Minibinder design against an Acidobacteriota histone family DNA-binding protein

An exposed phenylalanine on one of the target's strands marks this largely hydrophobic site. The target is a histone family DNA-binding protein from Acidobacteriota, possibly a single domain of it, and the binder has 63 residues in three helices.

Target sequence: MTKADLIEEVSRVVEMTRKESEVIVEAIFDSIVRSLRTGDKIEIRGFGSFRTRQRQPRIGRNPKTGARVEVPAKKIPYFKPSKELKDVVNNSATPVPPTAAVPPTPEQVPNP

Starting binder: SSPKKILKKAFKLLLKLAEKKLEKRFDKKKVKKIIKKLEKAFGKIIKKDPGKLAQLFIDFFSS

Backbone model:
Amino acid sequence: MTKADLIEEVSRVVEMTRKESEVIVEAIFDSIVRSLRTGDKIEIRGFGSFRTRQRQPRIGRNPKTGARVEVPAKKIPYFKPSKELKDVVNNSATPVPPTAAVPPTPEQVPNP
Amino acid sequence: SSPKKILKKAFKLLLKLAEKKLEKRFDKKKVKKIIKKLEKAFGKIIKKDPGKLAQLFIDFFSS
């Protein structure tokens, strides 16, 4: 299930447009990210925790100009699943992940 | 305890965190309806395929 799949599901459930449903989905994820920025940890027993991890500094490129851009180290939101949740995931039938991981264009995946 | 029940409580909490942000974009009454409908939708997804929903959070936050 991708972010786009979730937006479509939300659109059907709340009976709203895709644009409005995108706002809703983004509000959910941004609320998680914002809570992590304030130093809060979102721990949910039996499910997992939302945390931060440090990303190493790297050299990026401006996609419009190609100019070098220094990307400093920063905290990135990270979900650590519980053992119980990992067991549920391993027991479920999932689509083949390689198609979703790399070759599909990242237009469905927001930039971190 | 039931993993499905725990997942439902977890998503209730996440939706509560999002409520204030949604109130910036939508009317408070509409936000209440959206939250109720989303709780039902997440309940259905958890019932059918709890791993699929968990994988969404893993994929979204691990990049």

That phenylalanine, target F47, lies against binder helix 1. All structures and outcomes here are computational predictions about the interface, and none is measured. Each variant is built on and compared with the template, the best design so far.

1. Swapping K to A at position 52 is favored by the calculation. Both side chains in helix 3 touch target M1, so the small one may let the helix settle better. Binder I45 now reaches target M1 and binder L53 reaches target L6, although a hydrogen bond to target S31 is among the losses. This becomes the template.

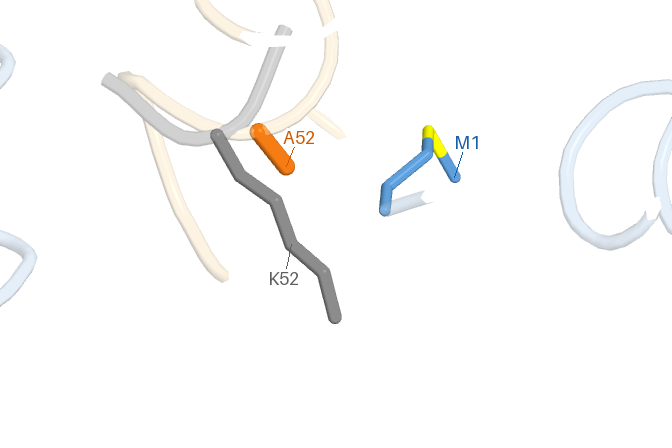
K to A at binder position 52 beside target M1, with the old side chain gray, the new one orange and the target blue. Only one of the repeated predictions is pictured each time, with dashes for its possible hydrogen bonds; the text follows the consensus of the predictions, so the two can differ.

2. With K to Q at position 30 and F to R at position 60, the variant outperforms in silico. The positions keep their respective partners, target M16 and F29. Binder F61 gains a backbone-to-backbone hydrogen bond with target F79, while binder K21 loses both its salt bridge to target D30 and its like-charge approach to target R34. Neither swap can be credited alone, and both carry forward.

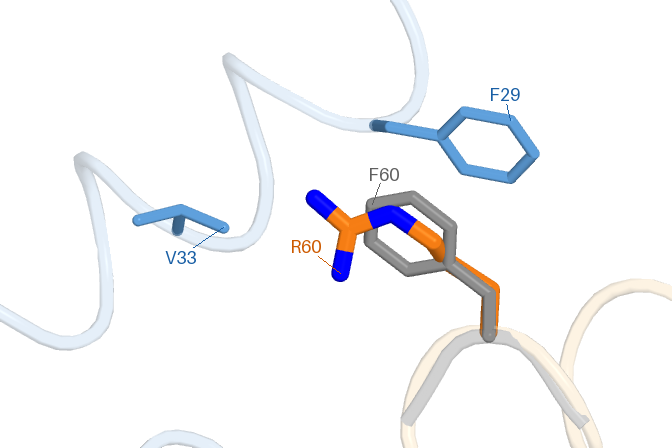
F to R at position 60, with target F29 and V33.

3. The combination of L to I at position 17, K to N at 21, K to E at 24 and K to R at 44 is predicted to be helpful. Binder I17 rests on target S31 and I42, which leucine only grazed, and binder N21 hydrogen-bonds to target D30 and the backbone of A27. Binder E24 turns a like-charge encounter with target R34 into a salt bridge, and binder R44 pairs with target E9. Better polar matching plausibly contributes, and all four swaps enter the template.

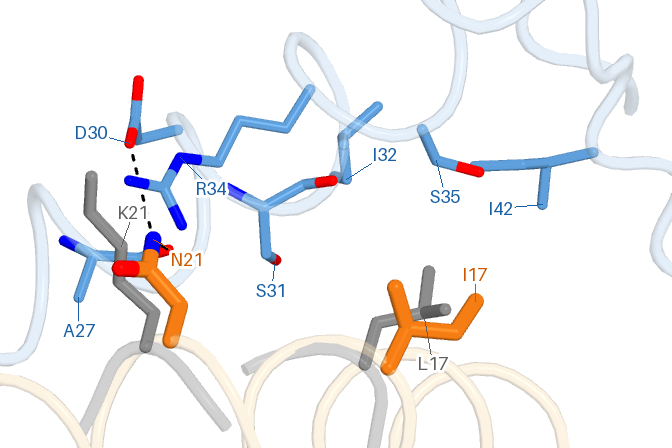
K to N at position 21 and L to I at 17, with target A27, D30, S31 and I42.

4. Changing L to Y at position 7, E to Y at 24, F to Y at 42 and G to A at 51 is strongly disfavored. Binder Y7 and A51 pick up target L85 and V89, respectively, but position 24 gives up its salt bridge and position 42 leaves target L6. Binder F11 and L14 also lose target F47, suggesting that the added bulk unseats helix 1.

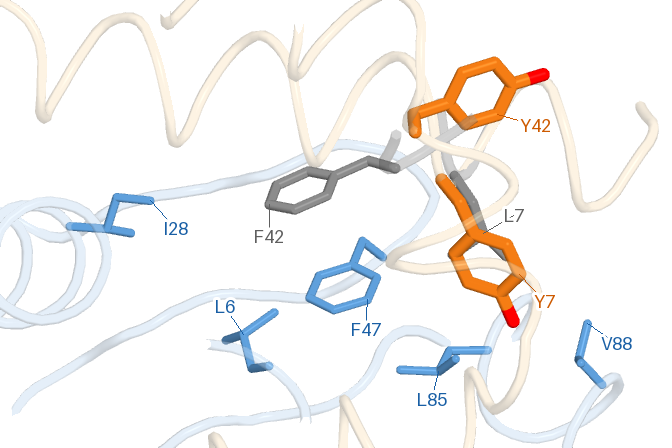
L to Y at position 7 and F to Y at 42, with target L6, F47 and L85.

5. A variant with F to L at position 26, L to M at 53, A to L at 54 and L to V at 56 underperforms by a wide margin. The shorter loop residue at 26 no longer covers target M16, V23 and I24. In helix 3, position 53 loses target M1 and position 56 loses target L6 and F29. The new contact between binder L54 and target F47 apparently cannot repay so much lost hydrophobic packing.

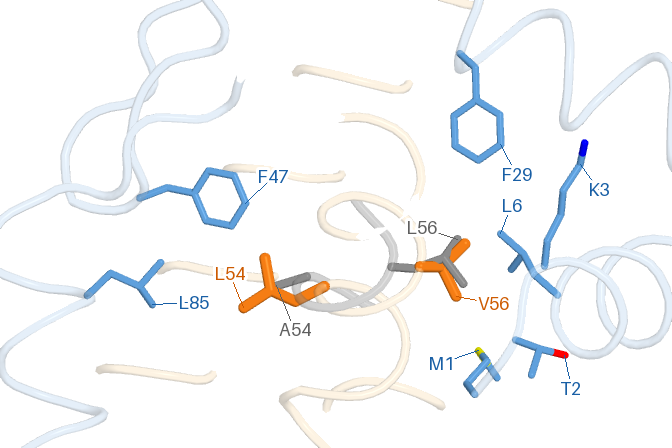
L to V at position 56 and A to L at 54, with target L6, F29, F47 and L85.

6. Together, R to K at position 25 and Q to K at 55 are predicted to be very harmful. Position 25 still touches target V23, and position 55 loses only a glancing contact with target V89. These contacts do not explain the size of the drop.

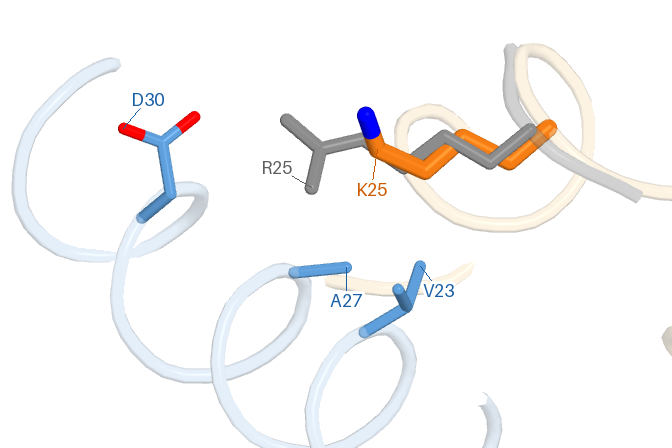
R to K at position 25, with target V23, A27 and D30.

7. The set of L to Y at position 14, R to I at 25, G to L at 51 and F to I at 57 is disfavored by the calculation. Binder Y14 hydrogen-bonds to the backbone of target I28 but loses the rings of target F47 and F50. Binder I57 keeps target F29 while leaving I28 and I32. The new polar bond may be a poor trade for this packing, though no swap is isolated.

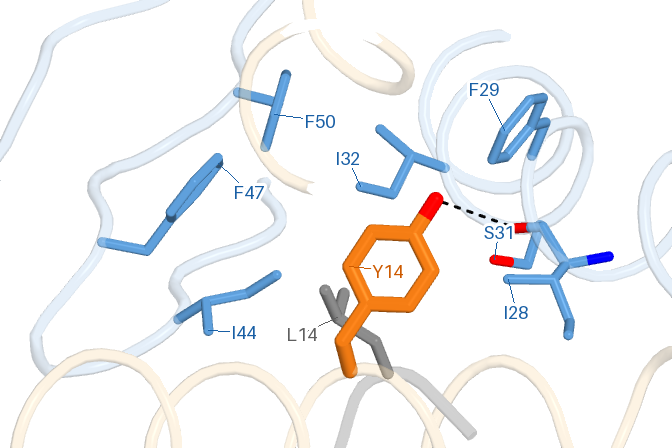
L to Y at position 14, with target I28, I32, F47 and F50.

8. Swapping A to V at position 41 is predicted to be harmless, with no clear gain. Valine in helix 2 keeps target V13 and adds E9, while binder I34 and L38 slip off target V14. The changes seem to cancel, and the template keeps alanine.

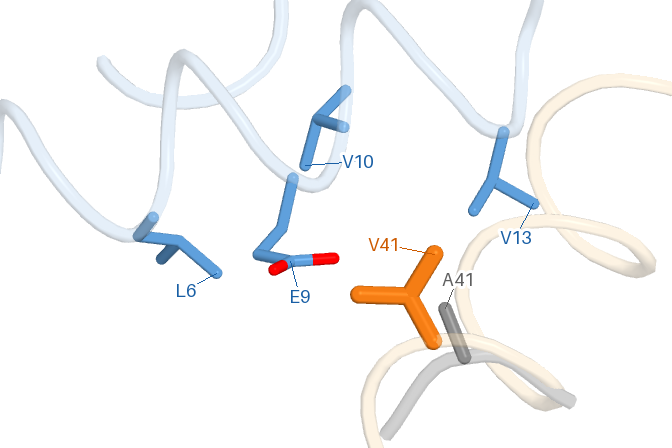
A to V at position 41, with target E9 and V13.

9. The calculation is indifferent to V to A at position 31. Neither side chain in helix 2 makes lasting contact with the target, which probably explains the tolerance. The template is unchanged.

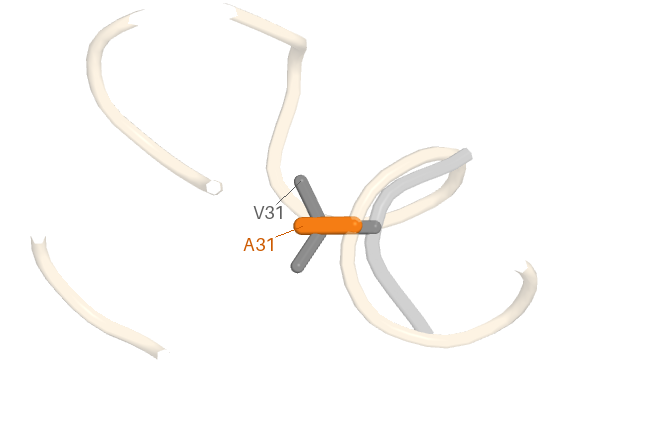
V to A at position 31, with no target residue near enough to draw.

10. Pairing F to M at position 11 with S to Q at 63 underperforms in silico. Methionine still touches target F47, and the terminal glutamine only brushes target R53 and I76. A flexible chain may suit target F47 less well than a ring, but contacts also shift along helices 2 and 3, leaving the cause uncertain.

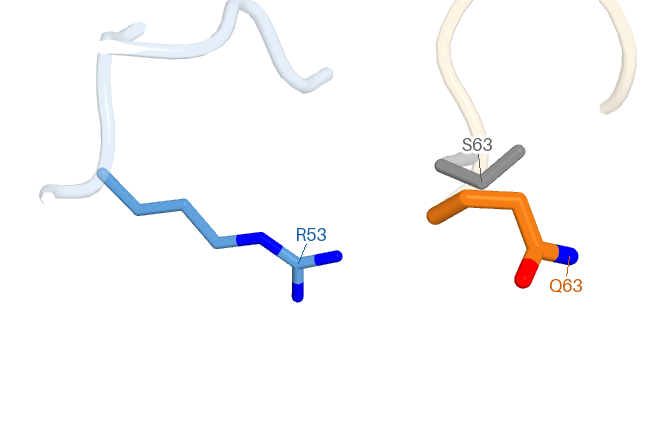
S to Q at position 63, with target R53.

11. On its own, I to F at position 17 is predicted to be harmful. The ring keeps target I42 but loses S31. This spot on helix 1 appears to suit a compact branched side chain that can touch both.

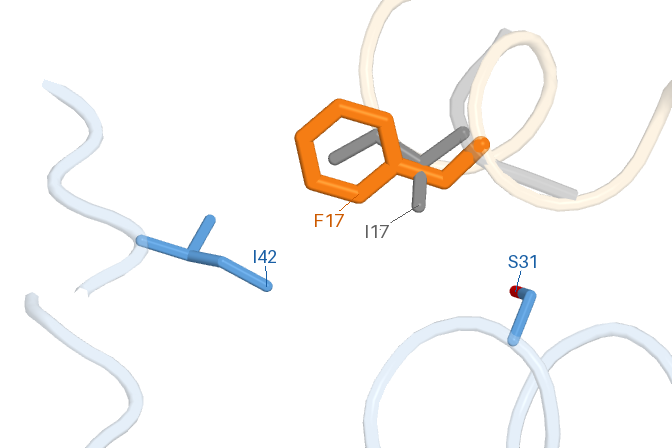
I to F at position 17, with target S31 and I42.

12. Swapping F to L at position 61 is heavily disfavored. The phenylalanine near the end of helix 3 sits among target F29, I32, V33, F50, P77 and F79. Leucine retains only I32 and F79 of these and adds target F47, and the backbone hydrogen bond to F79 disappears. The ring probably both fills this aromatic pocket and positions the binder backbone.

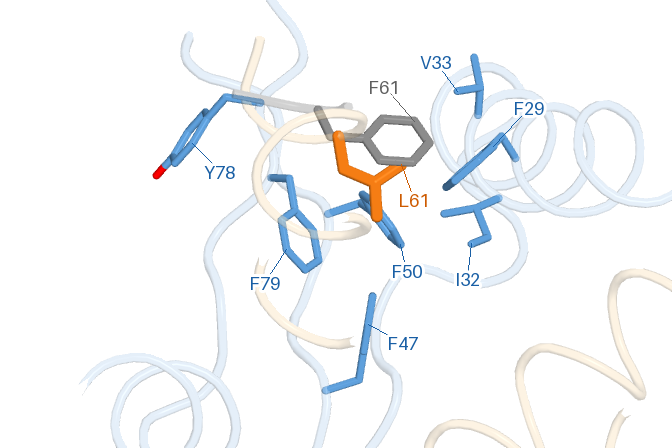
F to L at position 61, with target F29, I32, V33, F50 and F79.

13. With N to D at position 21 and I to M at 34, the variant performs about as well as the template. Binder D21 trades hydrogen bonds to target A27 and D30 for a salt bridge with target R34, which binder E24 loses, so the bridge merely moves. Binder M34 keeps target M16 and I24 but not V14. Neither swap is retained.

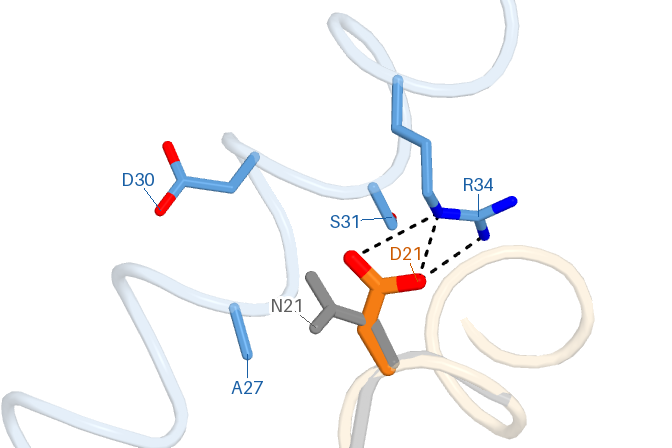
N to D at position 21, with target A27, D30, S31 and R34.

14. The pair F to K at position 57 and I to F at 58 underperforms severely. Lysine abandons target I28, F29 and I32, a nonpolar patch likely to be inhospitable to a charge. Binder F58 moves from target F79 to F50 and P77, and binder F11 and L14 lose target F47, suggesting a wider disturbance.

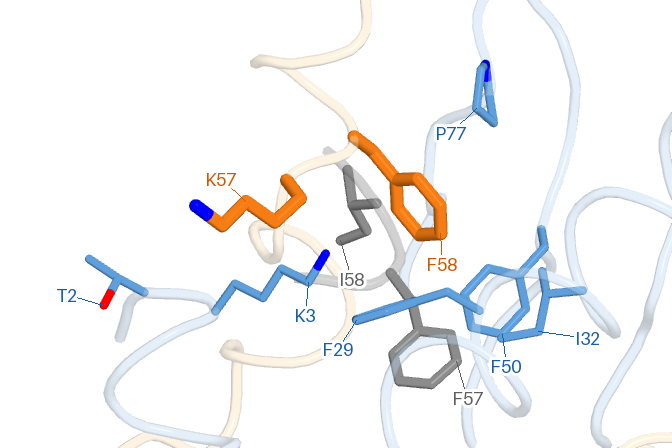
F to K at position 57 and I to F at 58, with target F29, I32, F50 and P77 and the old binder overlaid on the new pose.

15. Combining I to Q at position 34, A to D at 41, F to W at 57 and F to L at 61 is predicted to be very harmful. The binder cannot be placed reliably, so its new contacts are unknown. Polar groups replace side chains that faced target V13, V14, M16 and I24, which may compound the position 61 swap, already costly alone.

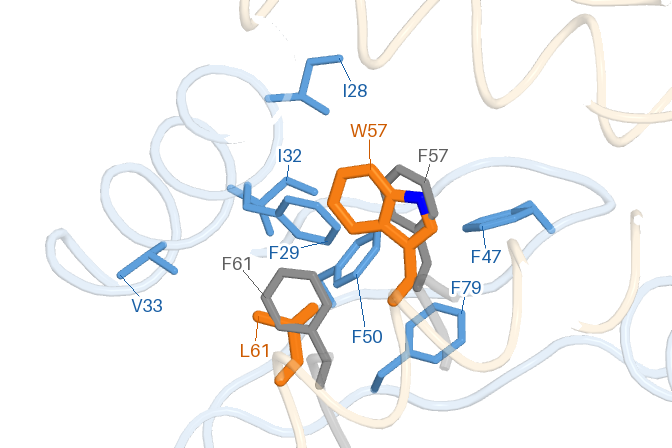
F to L at position 61 and F to W at 57, with target F29, I32, F50 and F79.

16. The calculation strongly disfavors F to N at position 11, L to I at 13, A to E at 52 and L to K at 56. The predicted binding mode is too uncertain to read. In the template, these positions touch target F47, I44, M1 and the L6 and F29 patch, respectively. Making three of them polar or charged plausibly undermines the hydrophobic interface.

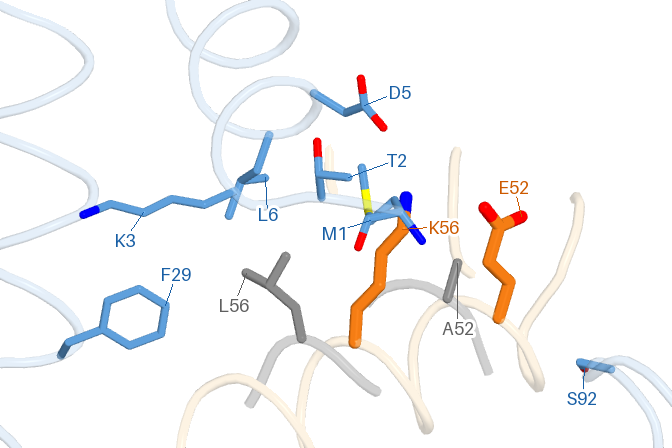
L to K at position 56 and A to E at 52, with target M1, L6 and F29 and the variant overlaid on the earlier design's pose.

The best design is variant 3, which carries the swaps of the first three variants. It far outperforms the starting binder in silico, and its interface is predicted with confidence.

Final binder: SSPKKILKKAFKLLLKIAEKNLEERFDKKQVKKIIKKLEKAFGRIIKKDPGALAQLFIDRFSS

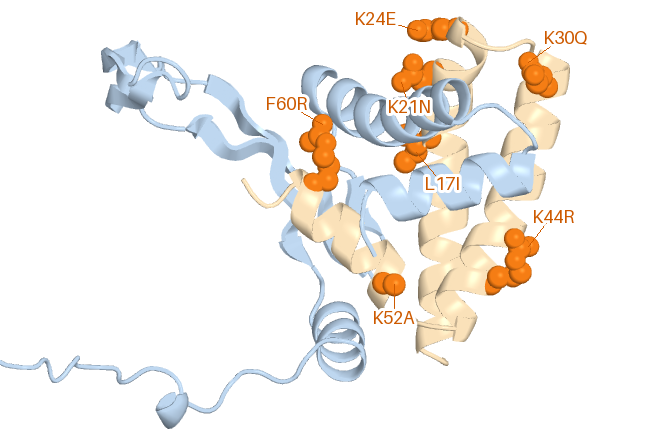
The final complex, with the target pale blue, the binder pale orange and side chains that differ from the start as orange spheres.

For this target, the predictions favor broad hydrophobic coverage with matched polar edges. The clearest preferences, each from a single swap, are binder F61 over leucine in the pocket around target F29, F50 and F79, binder I17 over phenylalanine against target S31 and I42, and binder A52 over lysine beside target M1.

Combined swaps suggest keeping binder L7, F11 and L14 around target F47, binder F26 over target M16, V23 and I24, and binder L56 and F57 against target F29. At the edges, the favored design places an acid near target R34, an arginine near target E9 and a neutral amide near target D30. Positions 31 and 41 tolerate either alanine or valine. The predictions argue against shrinking the large hydrophobic anchors, putting charges on the nonpolar face, or adding bulk that pulls helix 1 off target F47.